User: The target is the IrrE N-terminal-like domain-containing protein from Bifidobacterium, possibly just one domain of it.

Target sequence: MIPITPGMSYERMSDTALAANPQLTIELAILPGDIAGVCCPSLDTILIDQRQTDTRKRCALAHELVHYRHGDDTTSGWAGAKAEHRCRRQTALLLVNPAEYAIAEAMYDGDVYRIAAELDVTTQIIHDWQHILREATAQTEQFV

Starting nanobody sequence: EVQLVESGGGLVQAGGSLRLSCVASGISLDGFQTAWYRQPPGNERDWVATIIFDVTKYADSVKGRFTVSRDNAKNTLYLQMNSLEPEDTATYYCWDKASKIWGQGTLVTVSS

Here is the predicted structure of the unmutated complex.
Amino acid sequence: MIPITPGMSYERMSDTALAANPQLTIELAILPGDIAGVCCPSLDTILIDQRQTDTRKRCALAHELVHYRHGDDTTSGWAGAKAEHRCRRQTALLLVNPAEYAIAEAMYDGDVYRIAAELDVTTQIIHDWQHILREATAQTEQFV
Amino acid sequence: EVQLVESGGGLVQAGGSLRLSCVASGISLDGFQTAWYRQPPGNERDWVATIIFDVTKYADSVKGRFTVSRDNAKNTLYLQMNSLEPEDTATYYCWDKASKIWGQGTLVTVSS
């Protein structure tokens, strides 16, 4: 269970996850290359790259918590296209408040960089959210 | 061909120390997770220690006595075993999660 909300800081998100999962450890470490985080469910361990901004750490932690919920191990490399697509979608659903997104989109005329800054997420989260909206529009058209 | 080859096992007195090595060929151990397991005589293989990048995790039975480390330049995983007890007698295996390859094992015998 991932009881996080869009407004949570990295620290609060970490504390909340640890309270909900007593065996889980969340550790900051220097990870190689551009790896933002990894998840090893069998050892109840999440590592987050410490060299990231608070915004990036917040998004990375949410992402790895989704992997943890699904039992995805990313410590042997990429979890696979299907698992990563699911994880990106669910992470965006956790971190984006739809009402706040709508206000920011109108305010910044769809500028992804300014919307991301306003919502304290990465541009990847905004892209993933927009993909969810396109799916919802397509599904509604099928019902008409 | 991918291989993991353990070495450094042998007979040691209780309270002694040994350092095991696991040299990889055909793969790089600078991946995400490598580990040591052991199989006591007549028993199942038990987890001992794991290294994920520079973060280490240990089974409760070996905490404070064993240290896992990795030298990426030598493509080698190490297990430093101190304060050995007869209960540490086992064949020790290294394991690489990415390739799912096990080594052949190295026997450690701890006499009282």
């Amino acid at each position: 269970m991932i009881p996080i909300t869009p407004g949570m800081s990295y620290e609060r998100m970490s504390d909340t996850a640890l309270a909900a999962n007593p065996q889980l450890t969340i550790e900051l470490a220097i990870l190689p290359g551009d790896i933002a985080g990894v998840c090893c469910p069998s050892l109840d361990t999440i590592l987050i790259d410490q060299r990231q901004t608070d915004t990036r750490k917040r998004c990375a932690l949410a992402h790895e918590l989704v992997h943890y919920r699904h039992g995805d191990d990313t410590t042997s490399g990429w979890a696979g296209a299907k698992a990563e697509h699911r994880c990106r979608r669910q992470t965006a659903l956790l971190l984006v408040n739809p009402a706040e997104y709508a206000i920011a989109e109108a305010m910044y005329d769809g500028d992804v960089y300014r919307i991301a800054a306003e919502l304290d997420v990465t541009t990847q989260i905004i892209h993933d959210w927009q993909h969810i909206l396109r799916e919802a529009t397509a599904q509604t058209e099928q019902f008409v | 061909e991918v291989q993991l080859v353990e070495s450094g096992g042998g007979l040691v007195q209780a309270g002694g120390s040994l350092r095991l090595s696991c040299v990889a060929s055909g793969i790089s151990l600078d991946g995400f997770q490598t580990a040591w397991y052991r199989q006591p005589p007549g028993n199942e293989r038990d987890w001992v220690a794991t290294i994920i990048f520079d973060v280490t995790k240990y089974a409760d039975s070996v905490k404070g006595r064993f240290t896992v480390s990795r030298d990426n330049a030598k493509n080698t995983l190490y297990l430093q075993m101190n304060s050995l007890e007869p209960e540490d007698t086992a064949t020790y295996y290294c394991w690489d999660k990415a390739s799912k390859i096990w080594g052949q094992g190295t026997l450690v015998t701890v006499s009282s």

Reply: All structures and outcomes here are computed, with each effect judged from a predicted interface and nothing measured in a lab.

User: The first trial is F32W/T50S, numbering sequentially along each chain. The nanobody's F32, in CDR1, rests against target I35, T75, S76 and G77, while T50, in CDR2, touches target L43. What happens?

Reply: Predicted binding is stronger, and this becomes the parent sequence. W32 keeps the same neighbors, S50 only grazes L43, and the nanobody's F53 gains contact with target I35. The larger ring may cover its patch better, or losing a methyl group at 50 may ease the fit, but the effects cannot be separated.

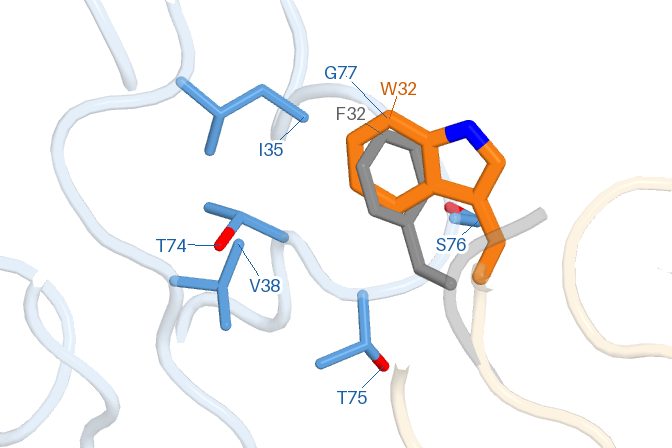
F32W is shown near target I35, T75, S76 and G77, with the old side chain gray, the new one orange and target residues blue. Dashes in these pictures mark polar contacts in a single prediction; the text goes by what most predictions agree on, which may be fewer bonds.

User: What about Q33E/D54R/K100D? Q33 hydrogen bonds to target T75, including a link between their backbones. D54 in CDR2 and K100 in CDR3 have no lasting target contact.

Reply: This ranks higher, so all three substitutions carry forward. E33 gives up the T75 bonds and lies against target L43, R54 hydrogen bonds to the backbone of target L28, and D100 stays out of contact. The nanobody's W32 trades target S76 and G77 for P32, its F53 gains L47, and its S50 settles against L43 as W47 loses that contact. Arginine's reach and hydrogen bond donors plausibly help, though no single substitution can take the credit.

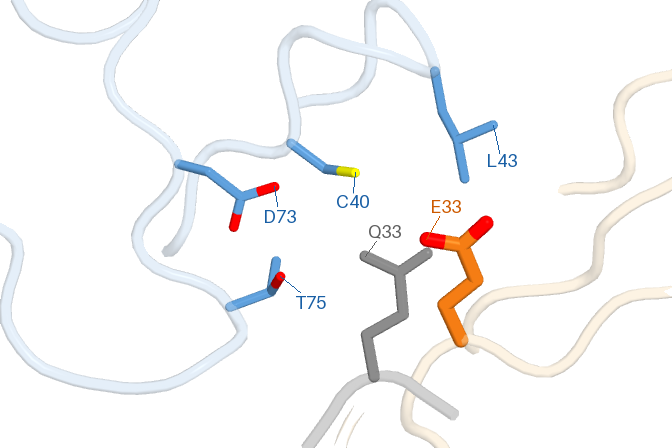
Q33E is shown with target C40, L43, D73 and T75.

User: Next is W32Y/S50T/A98E. W32 now sits against target P32, I35, V38 and T75, S50 touches L43, and A98 in CDR3 has no consistent partner.

Reply: The variant ranks far lower and has no reliable modelled placement, so the parent sequence stays. Tyrosine's smaller ring and polar hydroxyl may suit this mostly hydrophobic patch poorly, but the added methyl at 50 or charge at 98 could also be responsible.

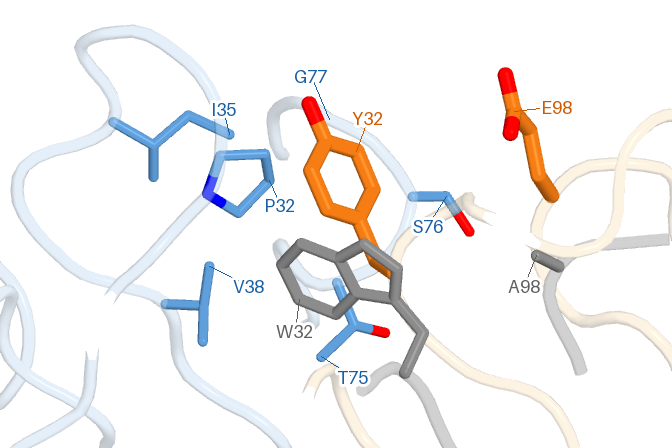
W32Y and A98E are shown with target P32, I35, V38 and T75.

User: How does F53Y/K57R fare? In CDR2, F53 lies against target A29, L31 and L47. K57 touches target L43 and hydrogen bonds to T25 and the backbones of Q23 and L43.

Reply: Predicted binding is much weaker, with no dependable pose to inspect, and the pair is dropped. Tyrosine brings a hydroxyl among nonpolar side chains. Arginine keeps the positive charge, but its broad, flat tip may not fit where lysine's compact amine reaches several acceptors. Either could explain the loss.

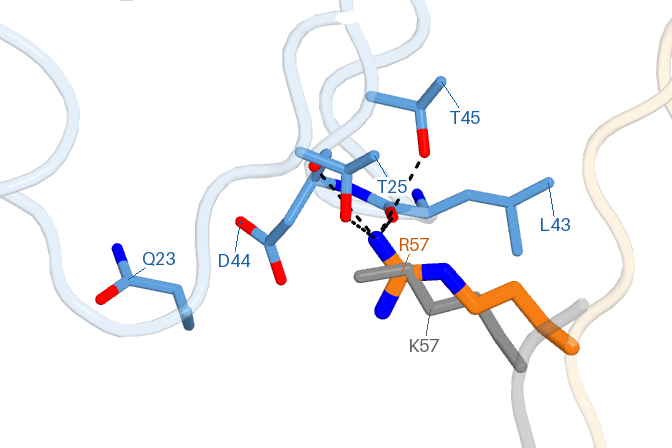
K57R is shown with target Q23, T25, L43, D44 and T45.

User: What does S50V do alone, where the serine touches target L43?

Reply: It is predicted to be very harmful and is not kept. The complex becomes too uncertain to assign contacts. A hydrophobic side chain might seem a natural partner for leucine, but valine adds branching and removes the hydroxyl, which suggests that size, polarity or both matter here.

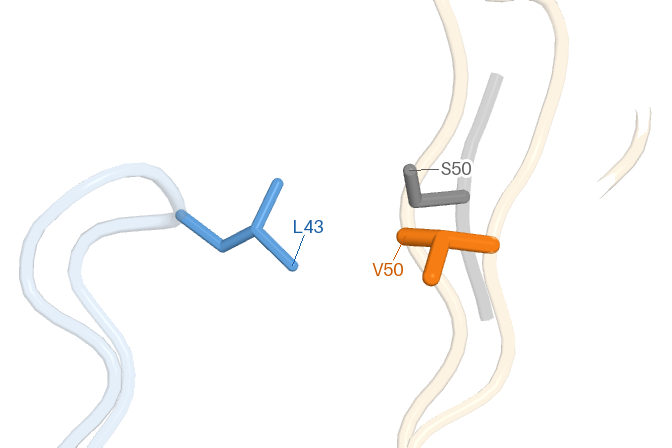
S50V is shown beside target L43.

User: Consider E33M/K97E. E33 rests on target L43, while K97 in CDR3 forms a salt bridge with target D73 and a hydrogen bond to T75.

Reply: This is computed to be strongly unfavorable, leaving the parent sequence unchanged. No trustworthy pose emerges. Reversing the charge at 97 would replace attraction to D73 with repulsion, a likely cause, although methionine's share is unknown.

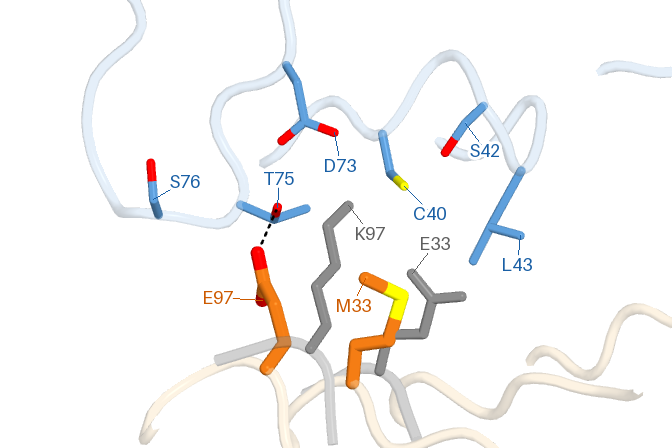
K97E and E33M are shown with target L43, D73, T75 and S76.

User: And S50D, replacing the serine beside target L43 with an acid?

Reply: It ranks far below the parent sequence and is discarded, with the binding arrangement unresolved. Aspartate is polar like serine, but larger and charged. Shielding that charge from water against a leucine would probably be costly.

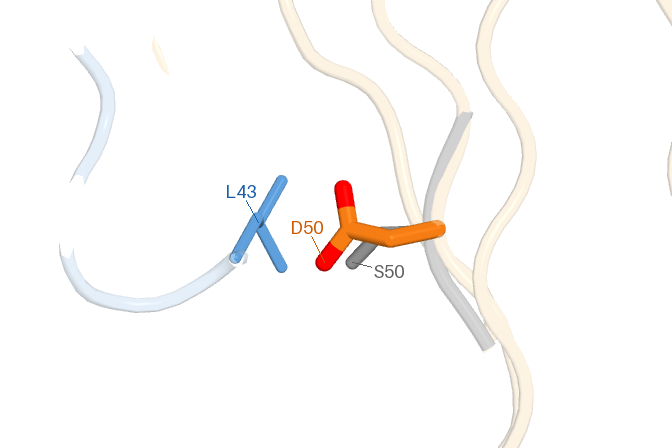
S50D is shown next to target L43.

User: The next trial is S50G/F53Y/V55D, all in CDR2. S50 touches target L43, F53 meets A29, L31 and L47, and V55 lies against T25, E27 and T45.

Reply: Together they are predicted to impair binding severely, and none is retained. Without a credible pose, the reasons are tentative. Aspartate at 55 would face the like charge of target E27, glycine removes the side chain that touches L43, and tyrosine again adds polarity to a hydrophobic patch.

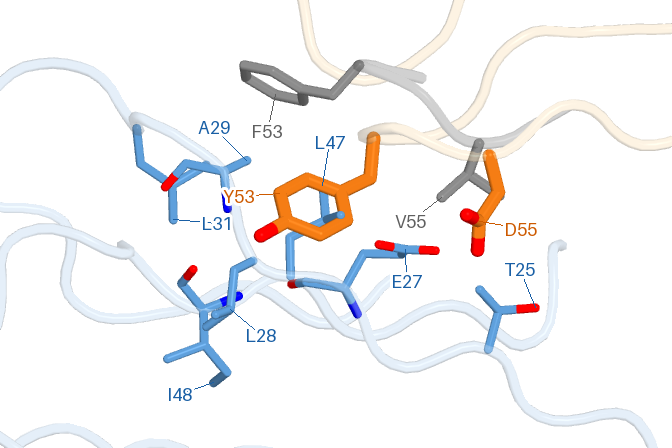
F53Y and V55D are shown with target T25, E27, A29, L31 and L47, with the variant laid onto the earlier design's pose.

User: What if the serine touching target L43 becomes arginine, S50R?

Reply: Predicted binding is far weaker, so serine stays. The nanobody cannot be placed with any certainty. With both charges faring badly, the simplest inference is that this spot accommodates a small, neutral side chain better than a larger, charged one.

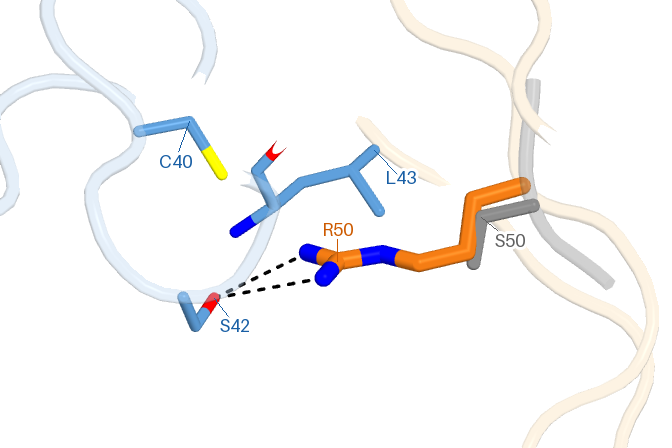
S50R is shown with target C40, S42 and L43.

User: How about E33D/V55L/K97Y? E33 contacts target L43, V55 contacts T25, E27 and T45, and K97 bonds with D73 and T75.

Reply: The combination ranks much lower and is set aside, with no clear pose. Tyrosine cannot make the salt bridge to D73, aspartate has less reach toward L43, and leucine may crowd the strand residues around 55. Both variants that replace K97 fare badly, but neither changes it alone.

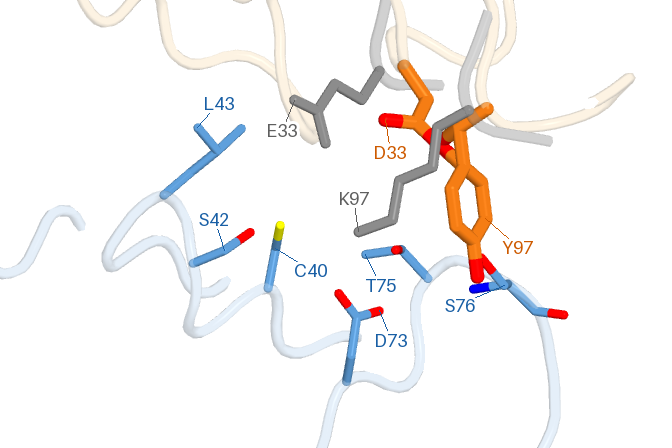
K97Y and E33D are shown with target L43, D73, T75 and S76, with the variant laid onto the earlier design's pose.

User: Now take E33W/S50F/R54G. E33 and S50 both touch target L43, and R54 hydrogen bonds to the backbone of target L28.

Reply: These are computed to be highly unfavorable, and the parent sequence stands. The modelled complex is too doubtful to read. Large rings at both 33 and 50 may overcrowd L43, while glycine removes arginine's donors and could loosen CDR2.

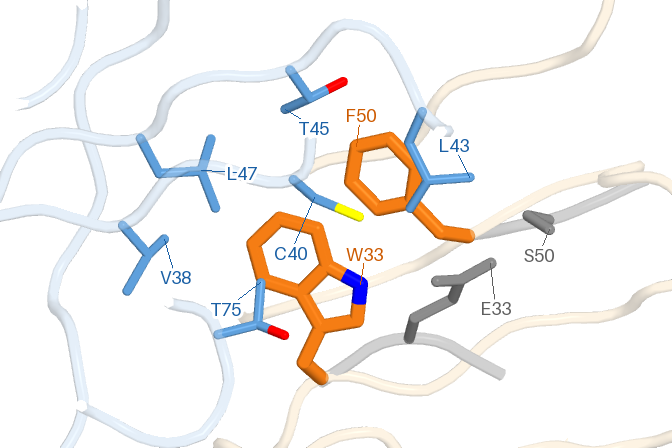
E33W and S50F are shown with target V38, C40, L43, T45 and L47.

User: What comes of I52G/F53Y? I52 in CDR2 sits against target L47 and T75, and F53 against A29, L31 and L47.

Reply: Predicted binding is much weaker, no convincing pose forms, and neither substitution is kept. Glycine would probably leave a gap over L47. Every variant with F53Y has ranked far lower, which casts suspicion on tyrosine, though it always comes with other changes.

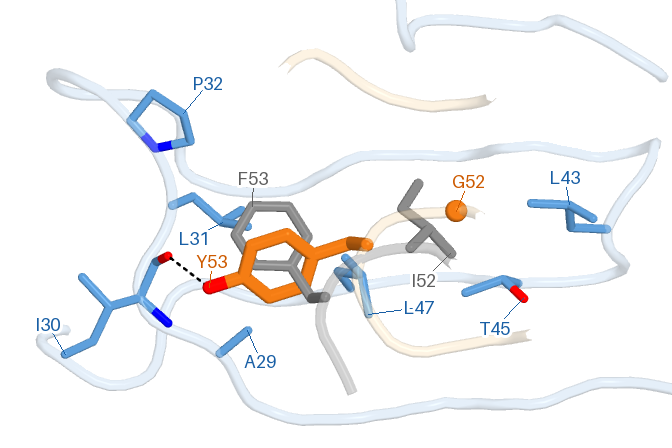
F53Y and I52G are shown with target A29, L31, P32 and L47.

User: Suppose the substitution is I52L alone, at the isoleucine touching target L47 and T75.

Reply: It is predicted to improve binding and joins the parent sequence. L52 keeps L47 and exchanges T75 for L43, so it spans a strand leucine and a helix leucine of the target. Leucine is the same size as isoleucine but branches farther from the backbone, which likely fits this hydrophobic surface better.

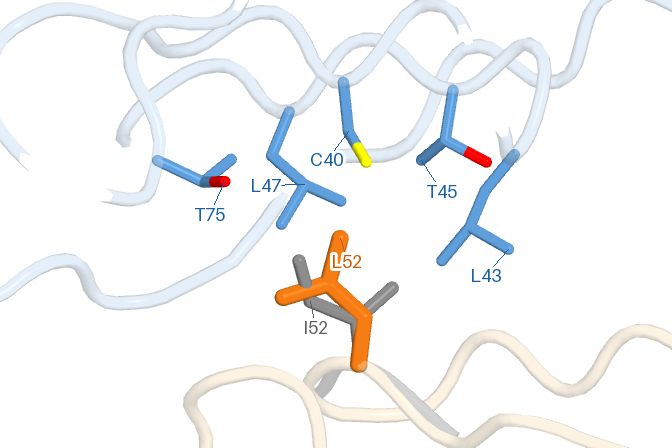
I52L is shown with target C40, L43, T45, L47 and T75.

User: What does L52P do to that residue between target L43 and L47?

Reply: The design ranks far lower and loses any well-defined pose, so leucine remains. Proline has less reach, lacks a backbone hydrogen bond donor and restricts the chain. It may both give up the leucine contacts and distort CDR2.

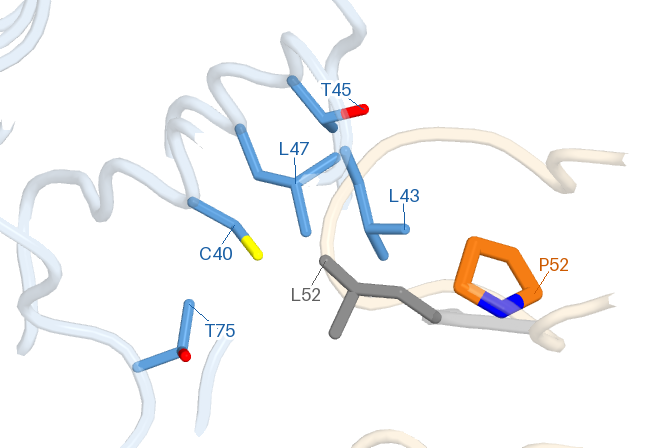
L52P is shown with target L43, T45 and L47, with the variant laid onto the earlier design's pose.

User: And S50T/T56S? S50 touches target L43, while T56 in CDR2 makes no regular contact.

Reply: The pair is predicted to be very harmful and is not adopted, although a pose is still modelled. T50 touches L43, and S56 stays out of contact. The nanobody's E33 comes near the like charge of target D73, its K57 loses the bond to the Q23 backbone, and its L52 picks up T75. The extra methyl at 50 may shift the interface, but T56S could also alter the loop.

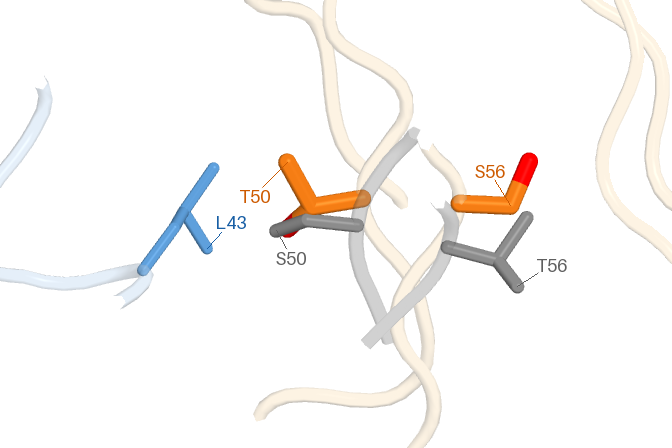
S50T and T56S are shown with target L43.

User: What about A98Q, where the CDR3 alanine has no persistent target contact?

Reply: It is predicted to be harmless, ranking about the same, and the parent sequence keeps alanine. Q98 also finds no steady partner, which probably explains why it matters so little.

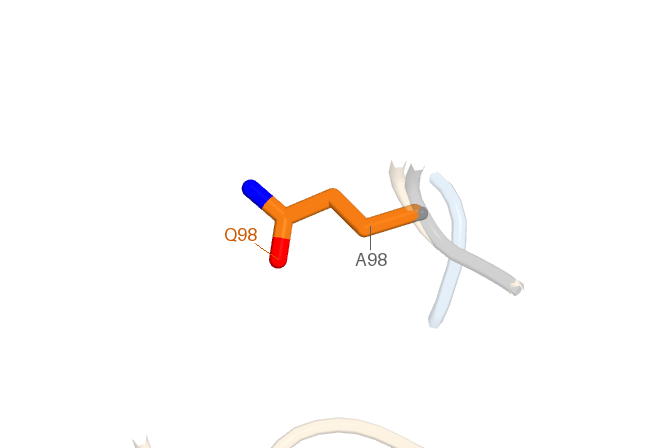
A98Q is shown with no target residue close enough to be drawn.

User: Which design is best overall, and what does this target want from a binder?

Reply: The best carries F32W/Q33E/T50S/I52L/D54R/K100D. It ranks far above the start, and its interface is predicted with confidence.

Final sequence: EVQLVESGGGLVQAGGSLRLSCVASGISLDGWETAWYRQPPGNERDWVASILFRVTKYADSVKGRFTVSRDNAKNTLYLQMNSLEPEDTATYYCWDKASDIWGQGTLVTVSS

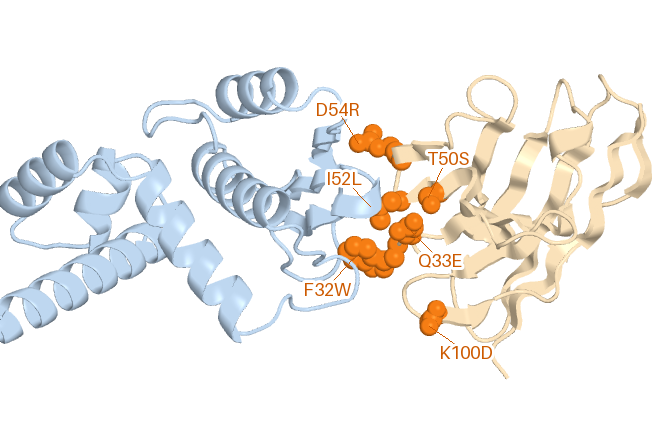
The whole final complex is shown with the target pale blue, the nanobody pale orange and side chains that differ from the start as orange spheres.

The predictions favor a hydrophobic center supplied by the nanobody's W32 against target P32, I35, V38 and T75, its L52 across L43 and L47, and its F53 against L31 and L47. Beside target L43, they favor a small, neutral serine at 50, with E33 also in contact. The compact, uncharged V55 covers target T25, E27 and T45.

Around that center, the favored design uses positive side chains. R54 bonds to the target's L28 backbone, K57 to T25 and the Q23 and L43 backbones, and K97 to D73 and T75. Only leucine at 52 and serine at 50 are supported by single substitutions, so the other preferences are less certain.

The predictions most clearly disfavor valine or charged residues at 50 and proline at 52. More tentatively, they argue against tyrosine at 53, glycine at 52, large rings crowding target L43, and acidic side chains facing target E27 or D73.